Our target was the anti-sigma factor antagonist from Muribaculaceae.

Target sequence: MNVYLTQTGNHFDVAVSGNVDTQTAPEFINAVEPLRVLKNGSICIDCQRMEYISSTGLRAFVILLKTAKANNTTLIIKNLVPTVKELFDITGFSHIFSIE

Starting minibinder: GLIELLRRLIRLLRYIRENASSGGFSADAYSFARSFLNYFYEKAESGEFSRAEFREEFRAFYEIVRDLFSDDEEESEALRRFFEMEDEVEDYLA

Computed backbone of the complex, before any changes:
């Protein structure tokens, strides 16, 4: 699992690759620490190389979303592969994330 | 059994939504919880699931719901019972 951050002003592009699961979720949380203090900004998480995400991994995304909302920072998820997109839809995560 | 417990949770969640008196309760959080419980219900009904994975997902579900619902201390008895039922399902899956 890899997380790659690119900052442009008050905007972060986040590229996530591999599997985000119980074993890698702590690594993801640590990697996105700079985003958790971002105020009045924007975050875009590009998931085109994210092959799998477990419910524990999804919780890490929810924590980031909750923190972003508290800091008046927008968060968008994009490029979910078909199997992960279906998982978001059937579990209801599409109701709480902005997905493009 | 597990299917009965999940059915009780779905009914309790619906009761909470229908009897919410004002707006501390997010419509998006309710829609999420309902969808996720239906996902669990379909897995339990089909019988095609790993007990260990179901238990991990169910635990994560409650952690997420707590994160989404925890803005105020005002809560109904029904909402309190919804969170207390976590133990009943965990005991069944243990």
């Amino acid at each position: 699992m890899n997380v790659y951050l690119t900052q442009t002003g008050n905007h972060f592009d986040v590229a996530v690759s591999g599997n985000v699961d119980t074993q890698t979720a702590p690594e993801f949380i640590n990697a996105v620490e700079p985003l958790r203090v971002l105020k009045n900004g924007s975050i875009c998480i590009d998931c085109q190389r994210m092959e799998y995400i477990s419910s524990t991994g999804l919780r890490a995304f929810v924590i980031l979303l909750k923190t972003a909302k508290a800091n008046n920072t927008t968060l968008i998820i994009k490029n979910l592969v078909p199997t992960v997109k279906e998982l978001f839809d059937i579990t209801g995560f599409s109701h709480i994330f902005s997905i493009e | 059994g597990l299917i009965e417990l999940l059915r009780r949770l779905i009914r309790l969640l619906r009761y909470i939504r229908e009897n919410a008196s004002s707006g501390g309760f997010s419509a998006d959080a309710y829609s999420f919880a309902r969808s996720f419980l239906n996902y669990f219900y379909e897995k339990a009904e089909s019988g095609e699931f790993s007990r260990a994975e179901f238990r991990e997902e169910f635990r994560a579900f409650y952690e997420i719901v707590r994160d989404l619902f925890s803005d105020d201390e005002e809560e109904s008895e029904a909402l309190r019972r919804f969170f207390e039922m976590e133990d009943e399902v965990e005991d069944y899956l243990a």

Every binding outcome here was judged from a predicted structure, so both were computed rather than measured.

## Step 1: S35D

Adding S35D to the binder was predicted to tighten binding. On binder helix 2, serine had only grazed target I90, T91, G92 and H95. Aspartate rested against G92 and hydrogen-bonded to H95, while binder L68 picked up target I96. Those new contacts plausibly explained the gain, and the mutation was kept.

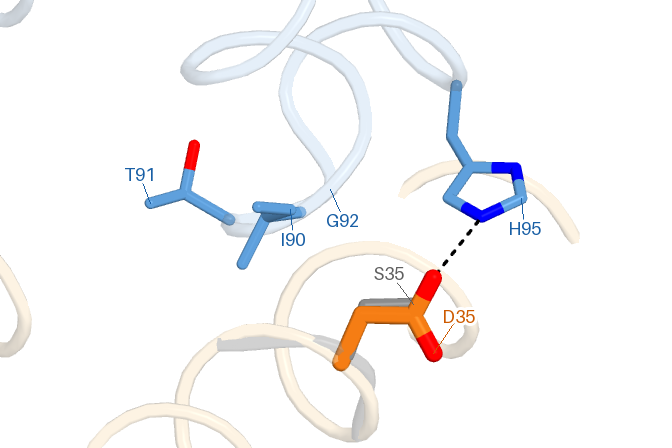
S35D beside target I90, T91, G92 and H95, with the old side chain gray, the new one orange and target residues blue. These views use one predicted model apiece and draw its polar contacts as dashes; the text goes by what most predictions agree on, which may be fewer bonds.

## Step 2: L13A

The predicted affinity with L13A trailed that of the best design so far. Neither residue at this helix 1 position made steady contact with the target. Perhaps the larger leucine supported the binder's own fold. It stayed.

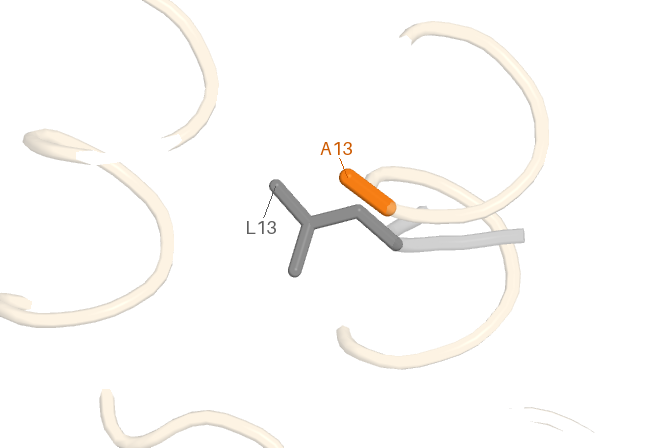
L13A, with no target residue near enough to draw.

## Step 3: A29V, F32M and D35S

A29V, F32M and D35S, placed in the best design so far, shifted modelled binding favorably. All sat on helix 2. Valine just brushed target I96, and flexible methionine lay against target G92 and F93, as phenylalanine had. Returning to serine gave up the hydrogen bond to target H95, and binder L68 lost target I96. The contacts did not explain the gain, but all three mutations went forward.

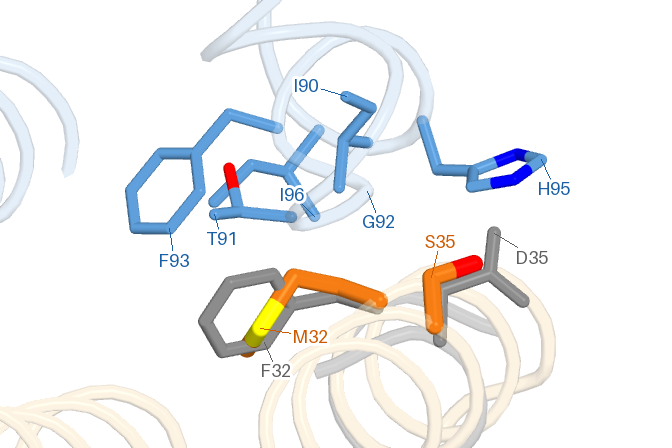
F32M and D35S with target I90 to F93, H95 and I96.

## Step 4: E56F

Next came E56F, predicted to bind more loosely than the best design so far. The helix 3 glutamate had hydrogen-bonded to target T22. Phenylalanine's ring could not replace that bond and found no steady contact of its own, which likely accounted for the loss. We kept glutamate.

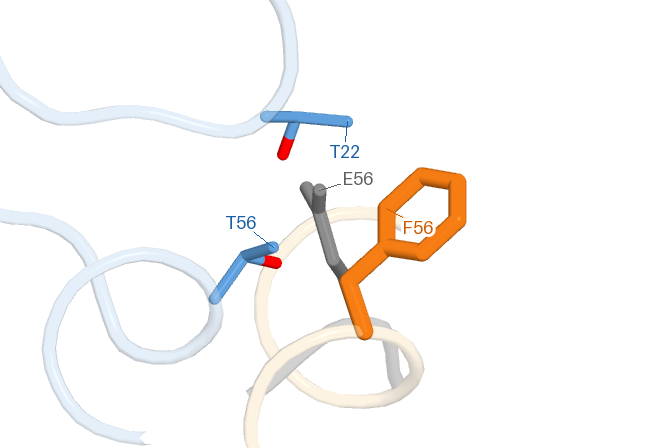
E56F near target T22 and T56.

## Step 5: D28N and V29M

Per the model, D28N with V29M probably impaired recognition of the target. On helix 2, asparagine leaned on target H95 just as aspartate had, while methionine lost valine's light touch on target I96. This step alone could not separate the two effects, and both mutations were dropped.

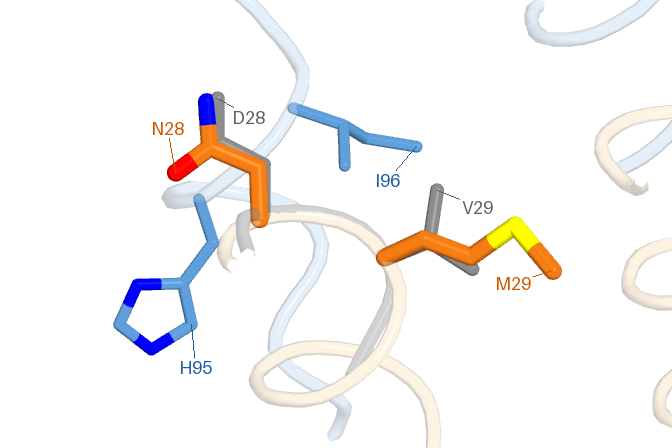
D28N and V29M beside target H95 and I96.

## Step 6: E57M

Adding E57M was expected to make binding far weaker. The helix 3 glutamate had rested against target S55, and with methionine the binder could no longer be placed reliably on the target. That suggested a polar or acidic group suited the spot beside the serine's hydroxyl. Glutamate remained.

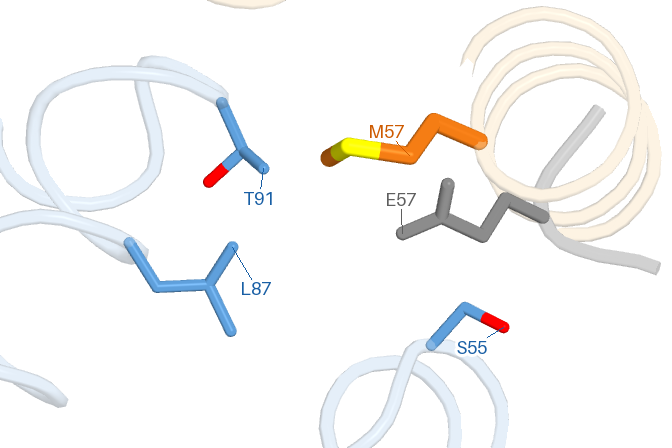
E57M with target S55, L87 and T91.

## Step 7: Y39L, E56I and E57K

The computed affinity with Y39L, E56I and E57K fell far below that of the best design so far. Binder Y39, on helix 2, had covered target I90 and T91, while the two glutamates had met target T22 and S55. No trustworthy complex emerged, and the set was discarded. Losing E57 again was a reasonable suspect, though any of the three could have contributed.

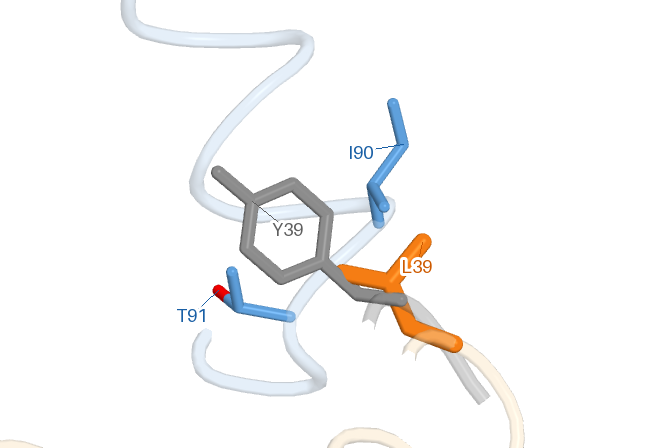
Y39L beside target I90 and T91.

## Step 8: D28E and E63V

Placed in the best design so far, D28E and E63V shifted predicted binding unfavorably. The longer acid at position 28 still met target H95. On helix 3, valine still touched target R59 but, lacking charge, gave up glutamate's salt bridge to it. That seemed the likelier cause, and neither mutation was retained.

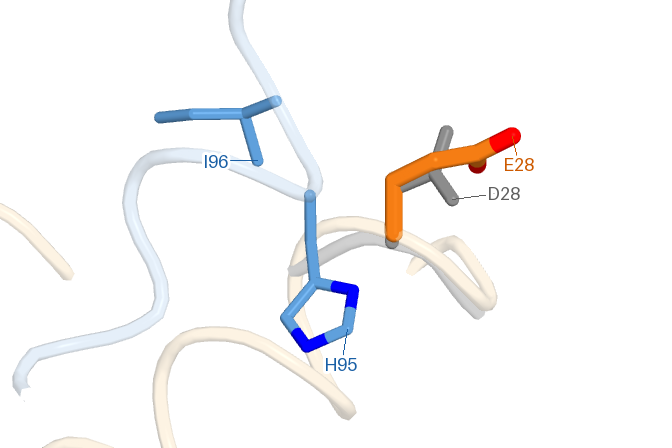
D28E near target H95 and I96.

## Step 9: S31A, F54L and A60I

Next came S31A, F54L and A60I, predicted to bind more tightly than the best design so far. Binder position 31 kept its contact with target H95, and position 54 stayed off the interface. On helix 3, alanine 60 had reached only target S55, whereas the bulkier isoleucine also reached target T56.

Elsewhere, binder L68 regained target I96, while binder E56 and E57 let go of target T22 and S55. Fuller packing may have outweighed those losses, although no mutation was tested alone. All three were carried forward.

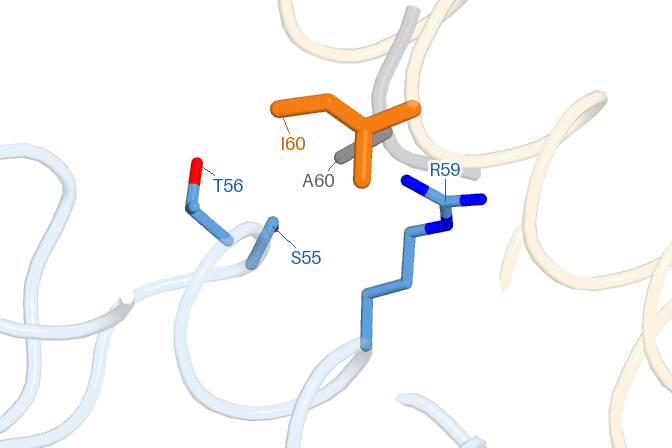
A60I with target S55, T56 and R59.

## Step 10: D28N, E63A and L68A

Per the model, D28N, E63A and L68A severely impaired recognition. Asparagine preserved the contact with target H95, but alanine 63 lost the salt bridge to target R59. Farther along helix 3, leucine had nestled against target V62 and I96, and alanine only skimmed V62. Removing a charge pair and hydrophobic packing together probably explained the large drop. None was kept.

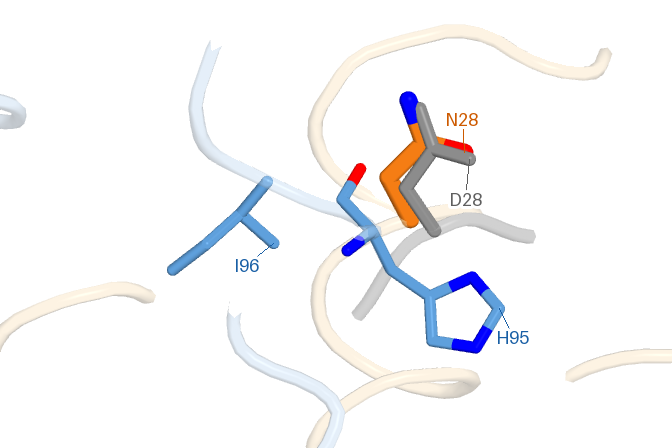
D28N beside target H95 and I96.

## Step 11: D28S and F36A

Adding D28S and F36A was predicted to weaken binding. Serine only grazed target H95 and I96, where aspartate had sat against H95. Alanine 36, also on helix 2, kept the backbone-to-backbone hydrogen bond with target T91 but lost the ring's packing against target T91 and F93. Either smaller side chain could have been responsible, and both were rejected.

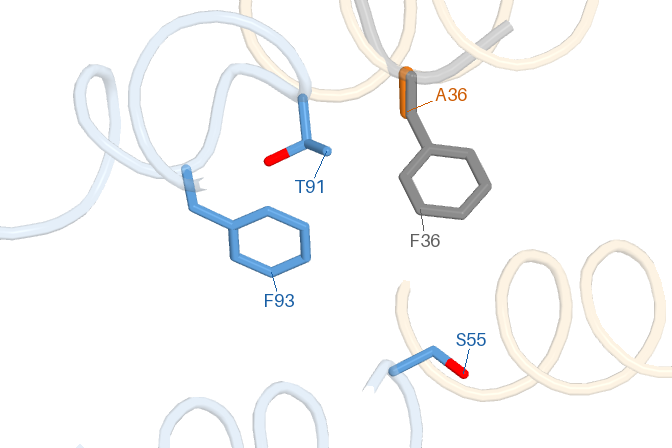
F36A with target S55, T91 and F93.

## Step 12: S70G

The modelled affinity with S70G roughly equalled that of the best design so far. This loop serine had hydrogen-bonded to target K66, which glycine hardly reached. The bond apparently contributed little, as often happens where water competes for polar groups. Serine stayed.

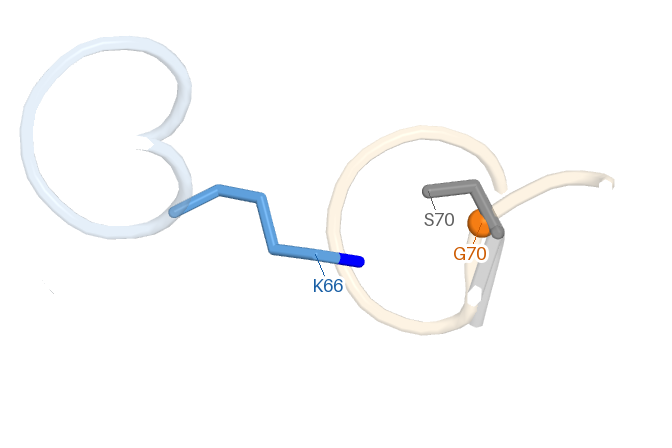
S70G beside target K66.

## Step 13: D28T, F36N and I60N

Introducing D28T, F36N and I60N moved predicted binding in the weaker direction. Threonine made only glancing contact with target H95 and I96. Asparagine 36 kept the backbone bond to target T91 and added another hydrogen bond there, but lost the aromatic packing. Asparagine 60 hydrogen-bonded to target S55 and T56, while packing only against S55. The extra bonds seemingly could not repay the lost packing and the cost of pulling polar groups from water. We moved on without this set.

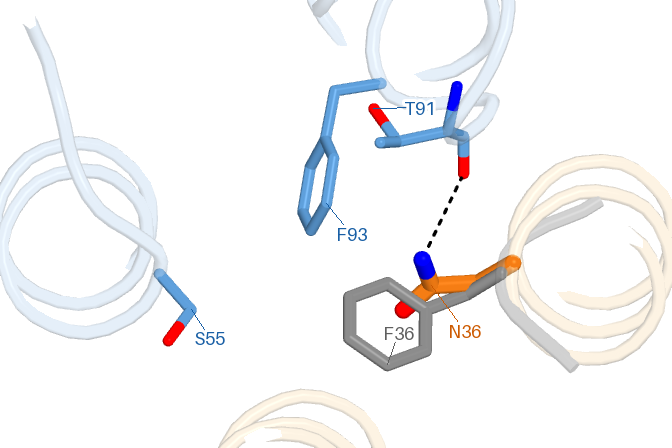
F36N near target S55, T91 and F93.

## Step 14: A31S and E48R

Then came A31S with E48R, computed to bind more tightly than the best design so far. The restored serine touched target H95, as alanine had. Loop position 48 made no steady target contact with either charge, and binder F36 lost its packing against target F93. The contacts offered no clear reason for the improvement. Both mutations were adopted.

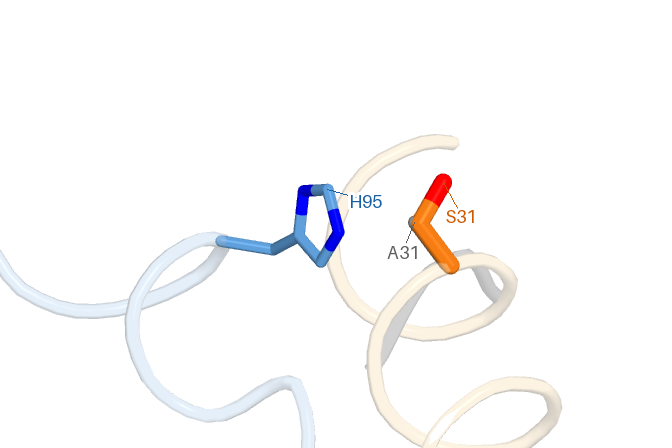
A31S beside target H95.

## Step 15: D28N

Per the model, D28N alone probably left recognition intact. Contact with target H95 persisted, while binder S70 gained a hydrogen bond and binder D71 a salt bridge, both to target K66. The charge at position 28 thus looked dispensable, which hinted that the accompanying mutations had caused the losses in steps 5 and 10. With no clear gain, aspartate stayed.

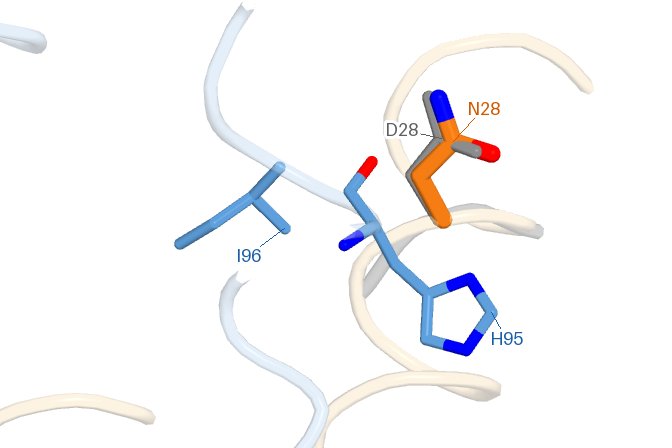
D28N with target H95 and I96.

## Step 16: S31R and I64L

Adding S31R and I64L was expected to weaken binding greatly. Arginine still met target H95, and leucine on helix 3 touched target R59, V62 and F93, as isoleucine had. These unchanged partners left the drop unexplained. Arginine's bulk and charge, or leucine's different branching, might have fitted poorly. Neither was kept.

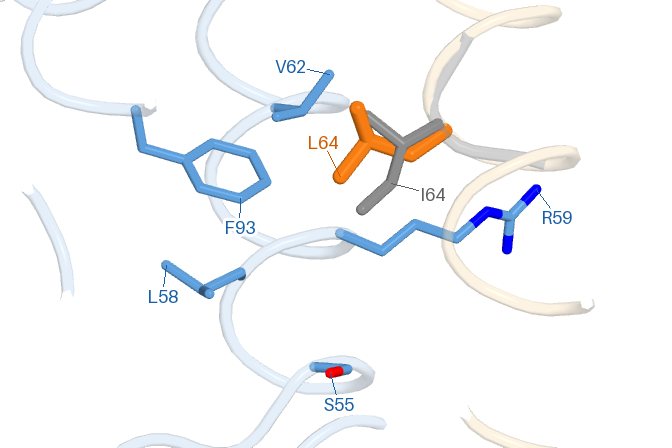
I64L among target S55, L58, R59, V62 and F93.

## Step 17: Y39K, E63K and D67L

The predicted affinity with Y39K, E63K and D67L lagged far behind that of the best design so far. Binder Y39 had lain across target L87, I90 and T91. Binder E63 and D67 had both formed salt bridges with target R59, and D67 also had a backbone hydrogen bond with target K66. The mutant gave no dependable bound arrangement and was discarded. Replacing both acids, one with a positive charge, plausibly disfavored the approach to R59, and losing the tyrosine ring may have added to that.

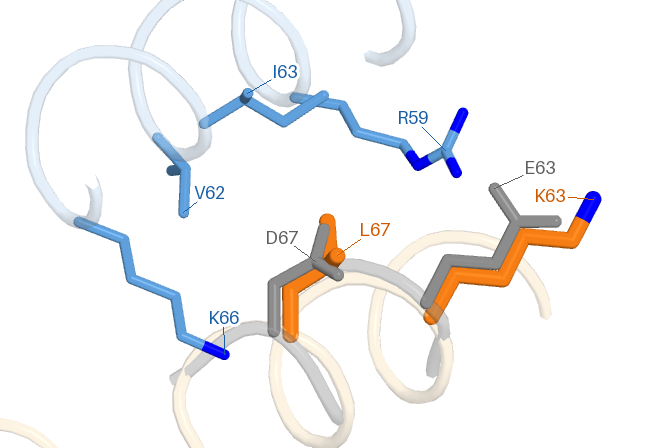
D67L and E63K with target R59, V62, I63 and K66.

## What the predictions favored

The best design overall came from step 14. It differed from the start by A29V, F32M, E48R, F54L and A60I, and was predicted to bind far better, with a confidently modelled interface.

Final sequence: GLIELLRRLIRLLRYIRENASSGGFSADVYSMARSFLNYFYEKAESGRFSRAELREEFRIFYEIVRDLFSDDEEESEALRRFFEMEDEVEDYLA

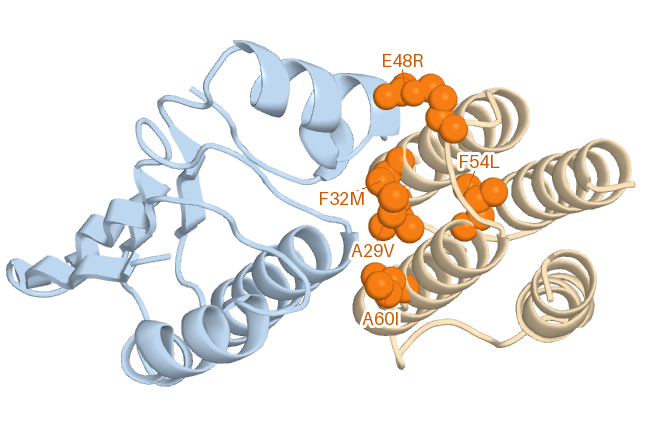
The final complex, with the target pale blue, the binder pale orange and side chains that differ from the start as orange spheres.

So what did this target want? The predictions favored substantial hydrophobic side chains along two binder helices. On helix 2, M32 met target G92, F93 and I96, Y39 covered target L87, I90 and T91, and F36 held a backbone hydrogen bond to T91. On helix 3, I60 met target S55, T56 and R59, I64 met target R59, V62 and F93, and L68 met target V62 and I96.

Around that packing, they favored acids at binder positions 63 and 67 to pair with target R59, and glutamate at 57 to hydrogen-bond with target S55. Beside target H95, they accepted aspartate or asparagine at binder position 28 and a small residue at 31.

They disfavored replacing binder E57, removing the acids facing target R59, and shrinking the hydrophobic contacts or trading them for polar ones. Losses also came with binder E56F, with S31R plus I64L, and with L13A away from the interface. Since many mutations came in groups, the predictions supported this overall pattern more firmly than most individual choices.